Tuning an antibody against a phage terminase small subunit

The target is a P27 family phage terminase small subunit from Thioalkalivibrio thiocyanodenitrificans, or possibly one domain of it. Its sequence is: MKNRFAPPETLAAPEADIFVRLRDDFDIQDAPGLVLLHQLCRAHQLAREAREIVAREGLVVDGKAHPLLATIRDAEKQLAATMRQMNFDVEPLQAVGRPPMVA

The site combines helices bearing charged and hydrophobic side chains with a loop near the C terminus. The binder is an antibody Fv, starting as: VH: EVQLVESGGGLVKPGGSLRLSCAASGFTLSDYYSNWVRQAPGKGLEWVGRIYRKDSGGPTDYAAPVKGRFTISRDDSKNTLYLQMNSLKSEDTAVYYCTTLGYDDETSDRVNYWGQGTLVTVSS VL: QSVLTQPPSVSGAPGQRVTISCTGSSSNSGGDILVYWYQQLPGTAPKLIIYGLNKRPSGVPDRFSASKSGPSASLAITGLQAEDEADYYCQSLDLSSFDEDVFGTGTKVTVL

Co-folded model of the target and the binder:
Amino acid sequence: MKNRFAPPETLAAPEADIFVRLRDDFDIQDAPGLVLLHQLCRAHQLAREAREIVAREGLVVDGKAHPLLATIRDAEKQLAATMRQMNFDVEPLQAVGRPPMVA
Amino acid sequence: EVQLVESGGGLVKPGGSLRLSCAASGFTLSDYYSNWVRQAPGKGLEWVGRIYRKDSGGPTDYAAPVKGRFTISRDDSKNTLYLQMNSLKSEDTAVYYCTTLGYDDETSDRVNYWGQGTLVTVSS
Amino acid sequence: QSVLTQPPSVSGAPGQRVTISCTGSSSNSGGDILVYWYQQLPGTAPKLIIYGLNKRPSGVPDRFSASKSGPSASLAITGLQAEDEADYYCQSLDLSSFDEDVFGTGTKVTVL
């Protein structure tokens, strides 16, 4: 039976999809990679859910900026930082210096 | 044999409605991420929306130009994806494709299926 | 809304190498992580030819390869063949907009 690391059950459907897509597309099987993938998905979910609340409640609450605006900013910064840590950019040397030879 | 077959396209006046169907065979549709993609004549591909796998609760997402007018649904008993299109505009004229995205654990490979498309023409 | 820009056309003789660029219009979009490439032969539905960074689905020849650096991605076709004459689209999941997959503007490859 093939073992695959399932998305954490706390992830919403969009983030479970992102988790599975990235895990599979980049063959993420090691513990450090999976931790970063989970962090990426949680940051994404927090930003998305907070934006949905702000959209319903408005940018200003009781004469002040909505408290979730800071949460959105911080989650988006964490998302960007985690993406950089995971280094998804393809350097020519990493992915394929040369394609495999096929007849 | 795996197949996706779209149907329900045709000519409709602006403001009208159409319902497209995408019948799947050879695999269980609800195990895959399913999308609608359209292509206006002579133009490029445009994502319309998606429905998530049943395991993920099956919510839907839509592109901005169609949000509020189009609704994606899936009937698991018929293994069929639907696109309900309301308040149609001339800009909606296109070939509509259903497409599915999955992953085969045995081969460690992406699995992507497309139908052959169905033409929707919105014209006075 | 994000835009993935591709050249409208490229051409090459049989056996040559052609490349197709795909460039995002904005800075560090999360959508730039999931870059897929599709081939659409005349009169047919699109077909996935590249996913992830540079993986090919079964049955796709290894003369198709891809690279990506930040907002810029590239598809290369080496050993160009007449059957490669088609339209090519890049696609990325735009994580910054949360709900949209974005297709590139498309490139027609002509084999001379």

Binder residues are marked VH or VL, and unmarked residues are the target's. Numbering is sequential along each chain. All structures and binding changes are computed, and none is confirmed by experiment. Each candidate is made from the reference, the best design so far, and its mutations carry forward only if it is superior.

Problem: VL Y51, a framework residue, lies against D25. What does VL Y51I do?

Solution: It is predicted to impair binding. Isoleucine still meets D25, but VL K55 loses its hydrogen bond to that residue's backbone, so the ring may support neighboring contacts.

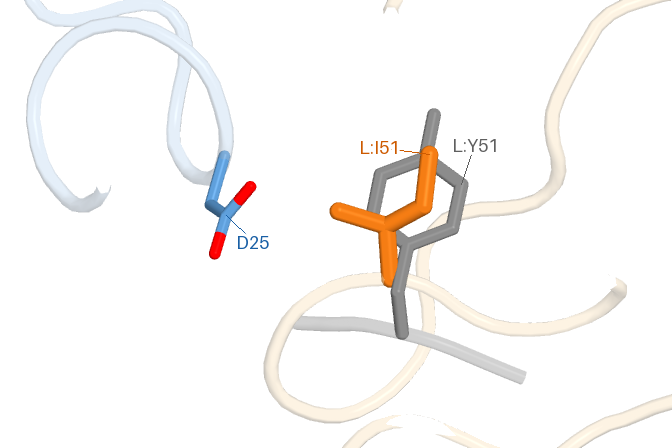
VL Y51I beside D25, with the old side chain gray, the new one orange and target residues blue. Only one of the repeated predictions is pictured each time, with dashes for its possible hydrogen bonds; a bond that most other predictions lack is treated as absent in the text.

Problem: VH D105, in CDR-H3, forms a salt bridge with R4. How does VH D105V fare?

Solution: The score is about level. Valine rests against R4, which suggests that the bridge is dispensable.

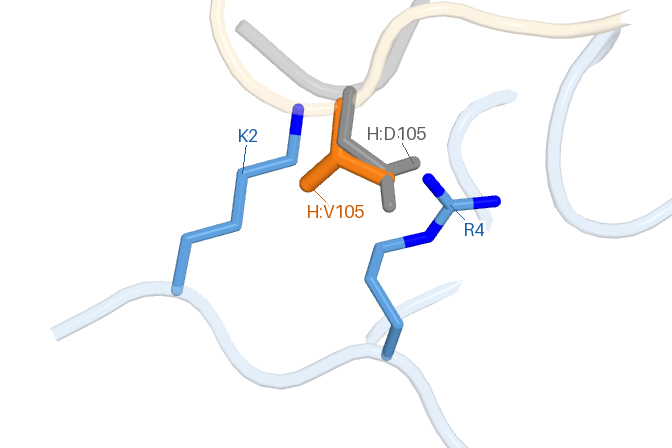
VH D105V with K2 and R4.

Problem: VH R110, also in CDR-H3, pairs its charge with D25. What follows from VH R110F?

Solution: A predicted loss. Phenylalanine only grazes D25, and a neutral ring is probably a poor partner for the carboxylate.

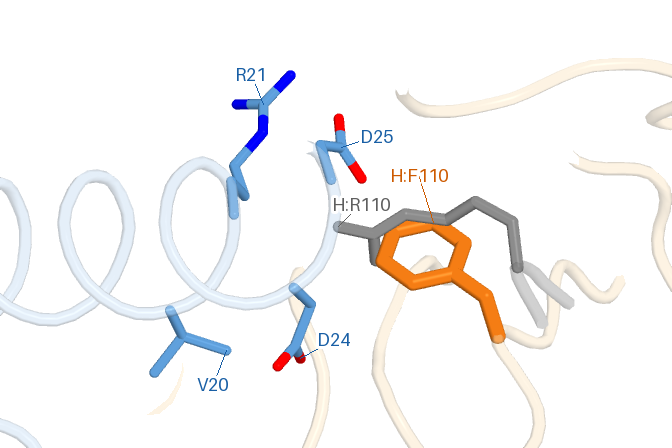
VH R110F with R21, D24 and D25.

Problem: VL S96, in CDR-L3, has no lasting target contact. What happens with VL S96L?

Solution: It is predicted to improve binding and becomes the reference. Leucine reaches L79, likely burying hydrophobic surface that serine cannot cover.

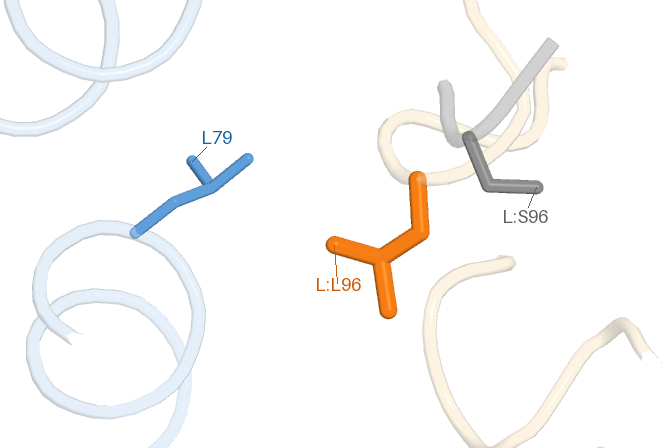
VL S96L with L79.

Problem: VL L34 in CDR-L1 touches R21, L22 and D25, while VL L95 in CDR-L3 touches I18, H44 and M83. What about VL L34K + VL L95N?

Solution: The candidate is inferior by the score. Neither new residue holds a contact, and the binder shifts. Polar groups seem ill suited to these largely hydrophobic patches, though the two effects cannot be separated.

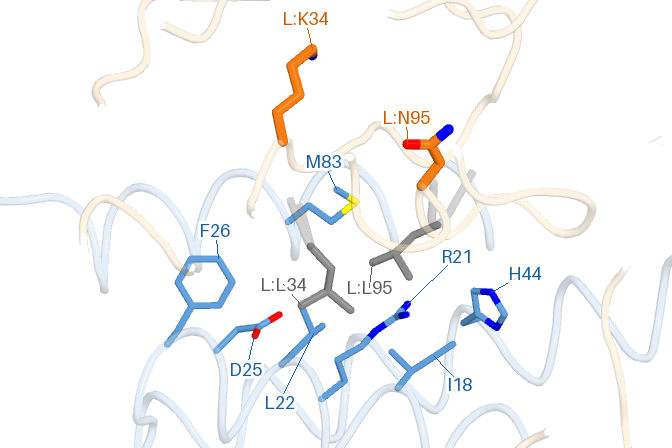
VL L34K + VL L95N with I18, L22, H44 and M83.

Problem: VH D105 still leans on R4 and bridges to it. Does VH D105L change anything?

Solution: Predicted binding stays much the same. Leucine finds no stable partner, again implying that the bridge adds little.

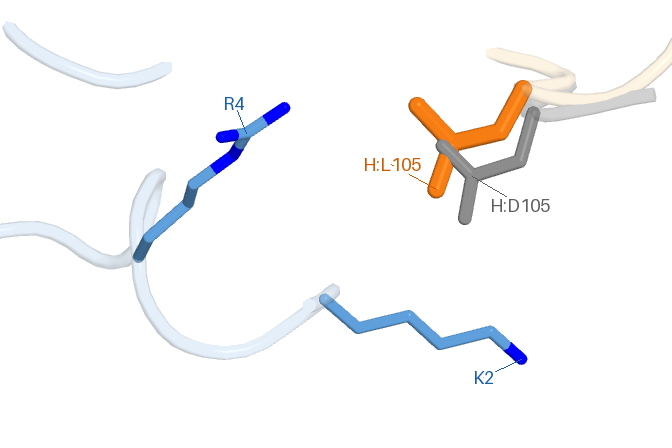
VH D105L with K2 and R4.

Problem: VH D105 pairs with R4, whereas VL D99 in CDR-L3 has no consistent partner. How does VH D105S + VL D99N compare?

Solution: It roughly ties with the reference. Serine brushes K2, and asparagine brushes P14 and R48. Neither negative charge appears essential.

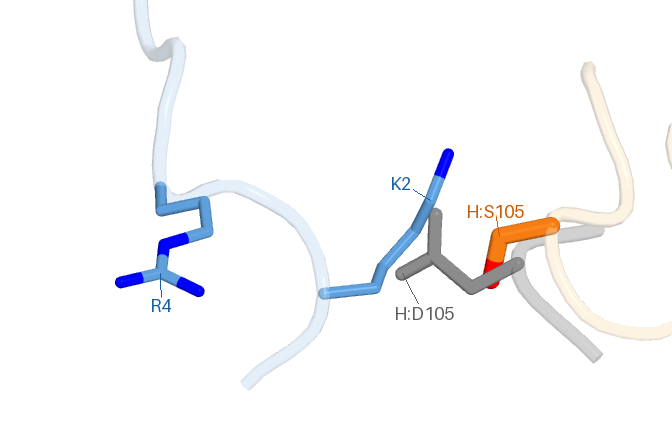
VH D105S with K2 and R4.

Problem: VH Y33 in CDR-H1 hydrogen-bonds to D17 and touches R21, and VH Y52 in CDR-H2 covers A13, P14 and D17. What comes of VH Y33W + VH Y52L?

Solution: No clear change is predicted. Tryptophan keeps the bond and adds V20, while leucine retains only D17. Gains and losses may cancel.

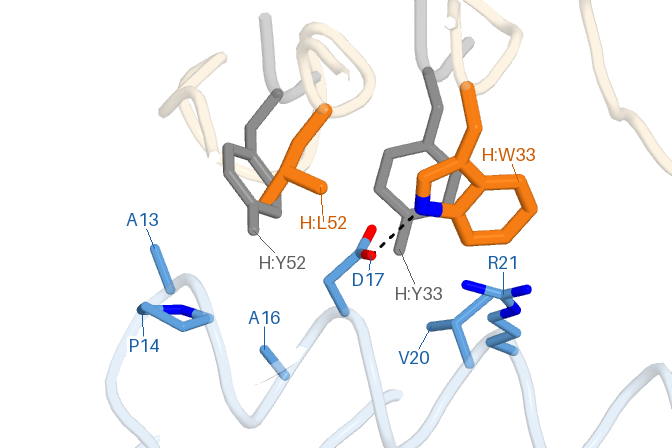
VH Y33W + VH Y52L with A13, P14, D17, V20 and R21.

Problem: In CDR-L1, VL L34 sits against R21, L22 and D25, and VL Y36 hydrogen-bonds to D25. What does VL L34G + VL Y36W do?

Solution: The pair is predicted to impair binding. Tryptophan preserves the bond, but glycine merely skims F26. Lost leucine packing is a plausible cause, although neither mutation is tested alone.

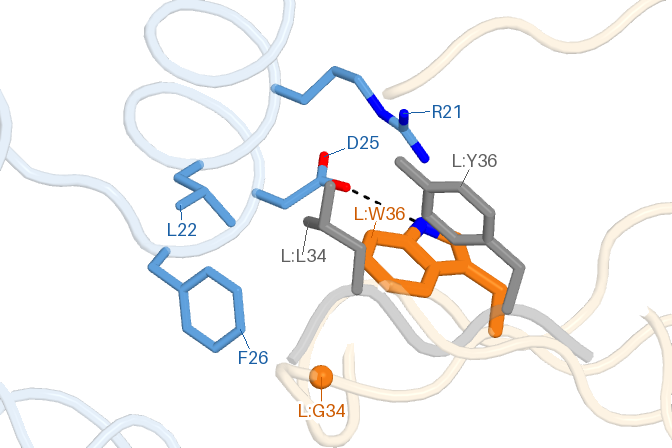
VL L34G + VL Y36W with R21, L22, D25 and F26.

Problem: VH Y33 engages D17 and R21, and VH R110 bridges to D25. Where does VH Y33Q + VH R110W land?

Solution: By the score, it is inferior. Glutamine hydrogen-bonds to D17 and R21, and tryptophan lies on R21. The D25 salt bridge disappears, as it does with phenylalanine, making it the likely missing piece.

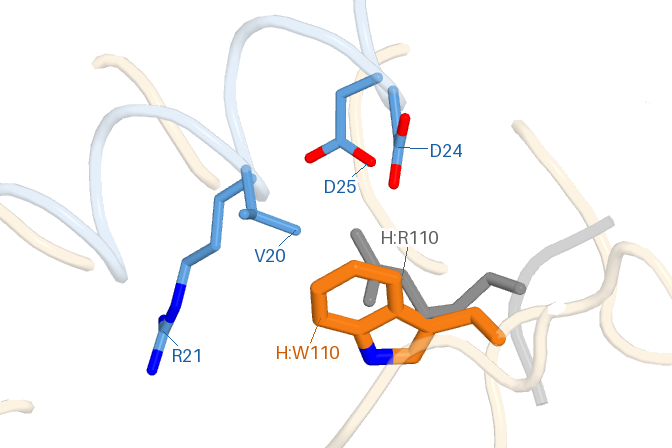
VH R110W with R21, D24 and D25.

Problem: VH P59, in CDR-H2, rests on A13. What is the effect of VH P59T?

Solution: The prediction hardly moves. Threonine scarcely reaches A13, so this contact seems to matter little.

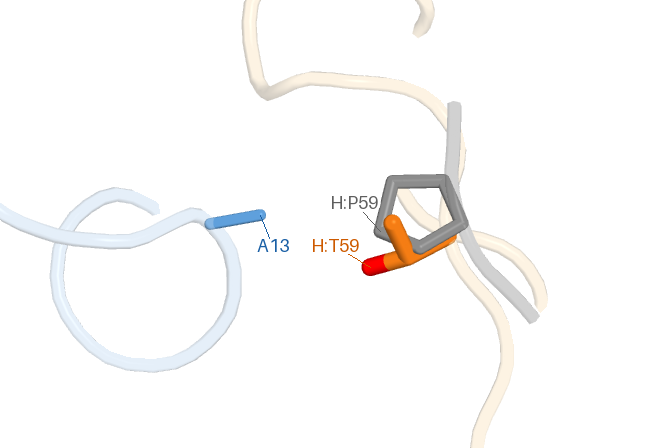
VH P59T with A13.

Problem: VL K55 in CDR-L2 hydrogen-bonds to the D25 backbone, and VL F98 in CDR-L3 nestles among H44, A47, R48, R51 and E76. How does VL K55H + VL F98W fare?

Solution: The result is a predicted loss. Histidine holds no contact, tryptophan meets only P14 and R48, and the binder moves. The larger ring may not fit, or histidine may fall short of the backbone.

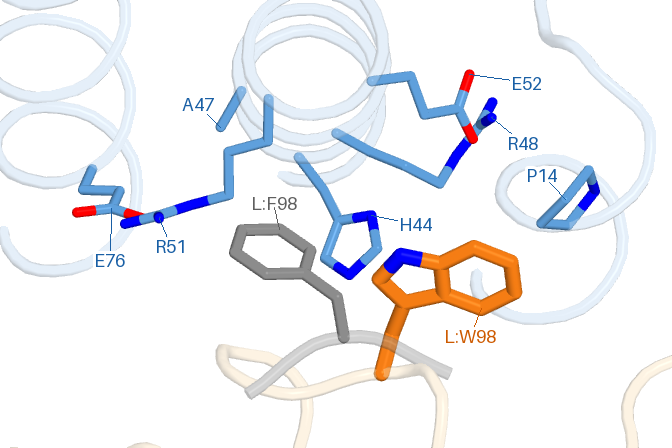
VL F98W with P14, H44, A47, R48 and R51.

Problem: VL L93, in CDR-L3, lightly touches I18 and R21. What happens with VL L93V?

Solution: This candidate is inferior by the score. Valine just grazes R21, and VL K55 stops packing against D25. These small changes do not clearly explain the result.

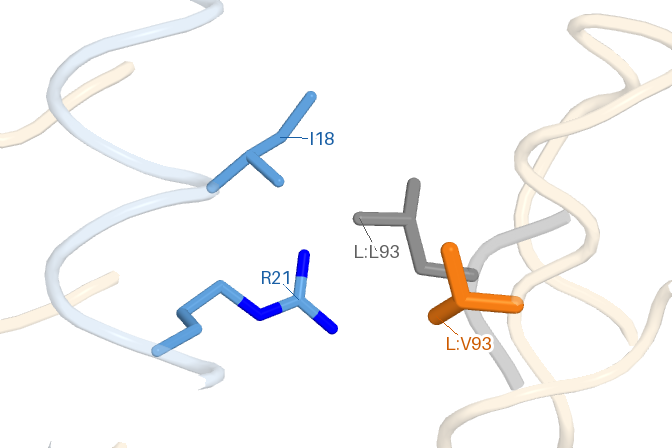
VL L93V with I18 and R21.

Problem: VH R110 retains its salt bridge to D25. What does VH R110K bring?

Solution: It brings a predicted gain and joins the reference. Lysine keeps the bridge, and VL Y36 gains a hydrogen bond to R21, although some contacts elsewhere lapse. Positive charge seems important here, and the slimmer group may fit more easily.

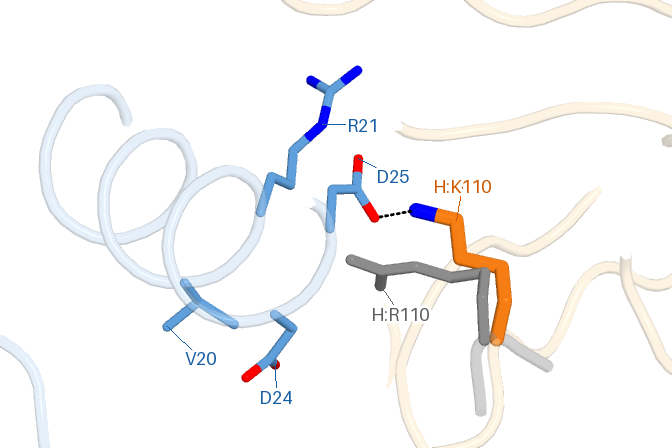
VH R110K with R21, D24 and D25.

Problem: VH S108, in CDR-H3, makes glancing contact with M1. How does VH S108M compare?

Solution: It is about even with the reference. Methionine settles on nothing in the target, so its extra length apparently goes unused.

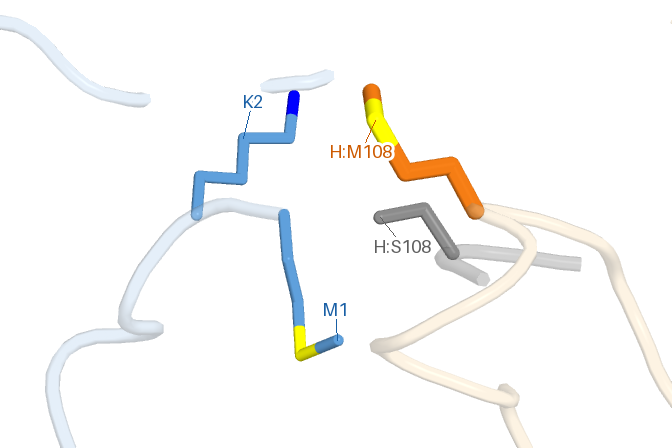
VH S108M with M1 and K2.

Problem: VH D105 now shares a backbone hydrogen bond with M1, and VL L53 in CDR-L2 touches V90 and E91. What follows from VH D105Y + VL L53N?

Solution: The pair is superior by the score, and both mutations carry forward. Tyrosine lies against R4 and D24 and hydrogen-bonds to R23 and D24. Asparagine contacts F26 and V90 and bonds to the F88 backbone. Tyrosine's long reach and polar tip may offer what valine, leucine and serine cannot, but either mutation could account for the predicted gain.

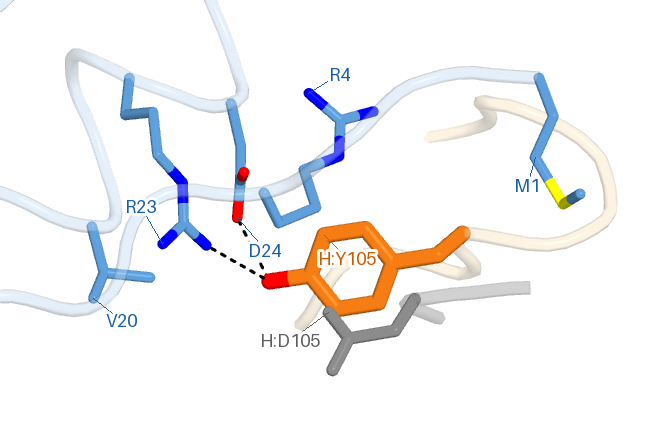
VH D105Y with M1, R4, R23 and D24.

Problem: VL K55 donates a hydrogen bond to the D25 backbone. What does VL K55R do?

Solution: It is predicted to impair binding. Arginine keeps the bond and adds F26, but neighboring VL N54 loses its hold on L93 and the E91 backbone. The bulkier group may unsettle CDR-L2.

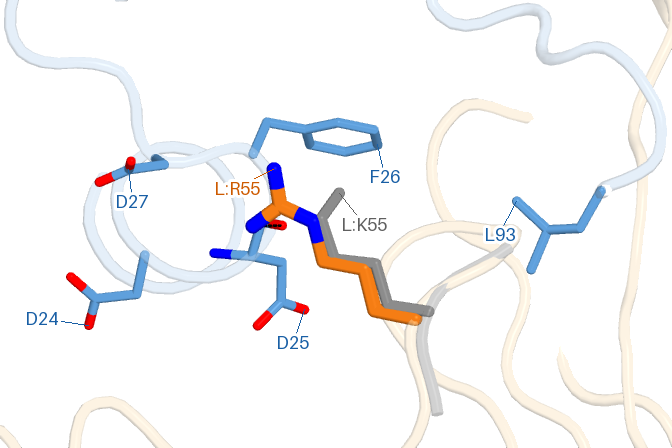
VL K55R with D25, F26 and L93.

The best design carries VH D105Y + VH R110K + VL L53N + VL S96L, for a large predicted gain over the start and a confidently modelled interface. Its sequence is: VH: EVQLVESGGGLVKPGGSLRLSCAASGFTLSDYYSNWVRQAPGKGLEWVGRIYRKDSGGPTDYAAPVKGRFTISRDDSKNTLYLQMNSLKSEDTAVYYCTTLGYDYETSDKVNYWGQGTLVTVSS VL: QSVLTQPPSVSGAPGQRVTISCTGSSSNSGGDILVYWYQQLPGTAPKLIIYGNNKRPSGVPDRFSASKSGPSASLAITGLQAEDEADYYCQSLDLLSFDEDVFGTGTKVTVL

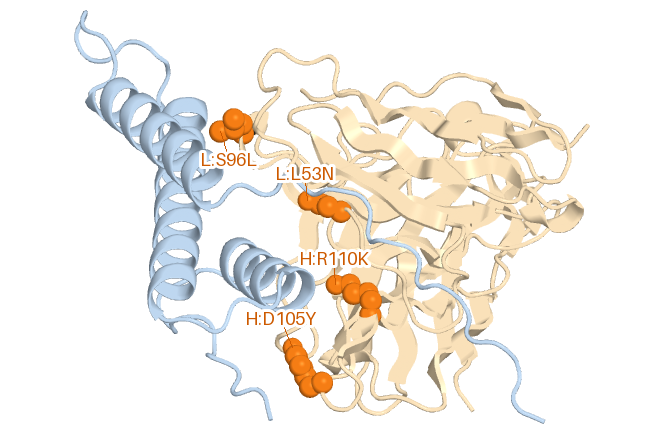
The final complex, with the target pale blue, the binder pale orange and the mutated side chains as orange spheres.

For this target, the predictions favor hydrophobic cover on the helices: VL L34 against L22, VL L95 against I18 and M83, VL L96 against L79, and VL F98 beside H44 and A47. Around D25 they favor a positive charge at VH 110, preferably lysine, along with VL Y51 and VL K55. As a pair, VH Y105 and VL N53 are also favored, adding hydrogen bonds to R23, D24 and the F88 backbone.

The predictions argue against aromatic rings at VH 110, and against even conservative swaps such as VL L93V and VL K55R. On evidence from paired mutations only, they also discourage lysine or glycine at VL 34, asparagine at VL 95 and tryptophan at VL 98.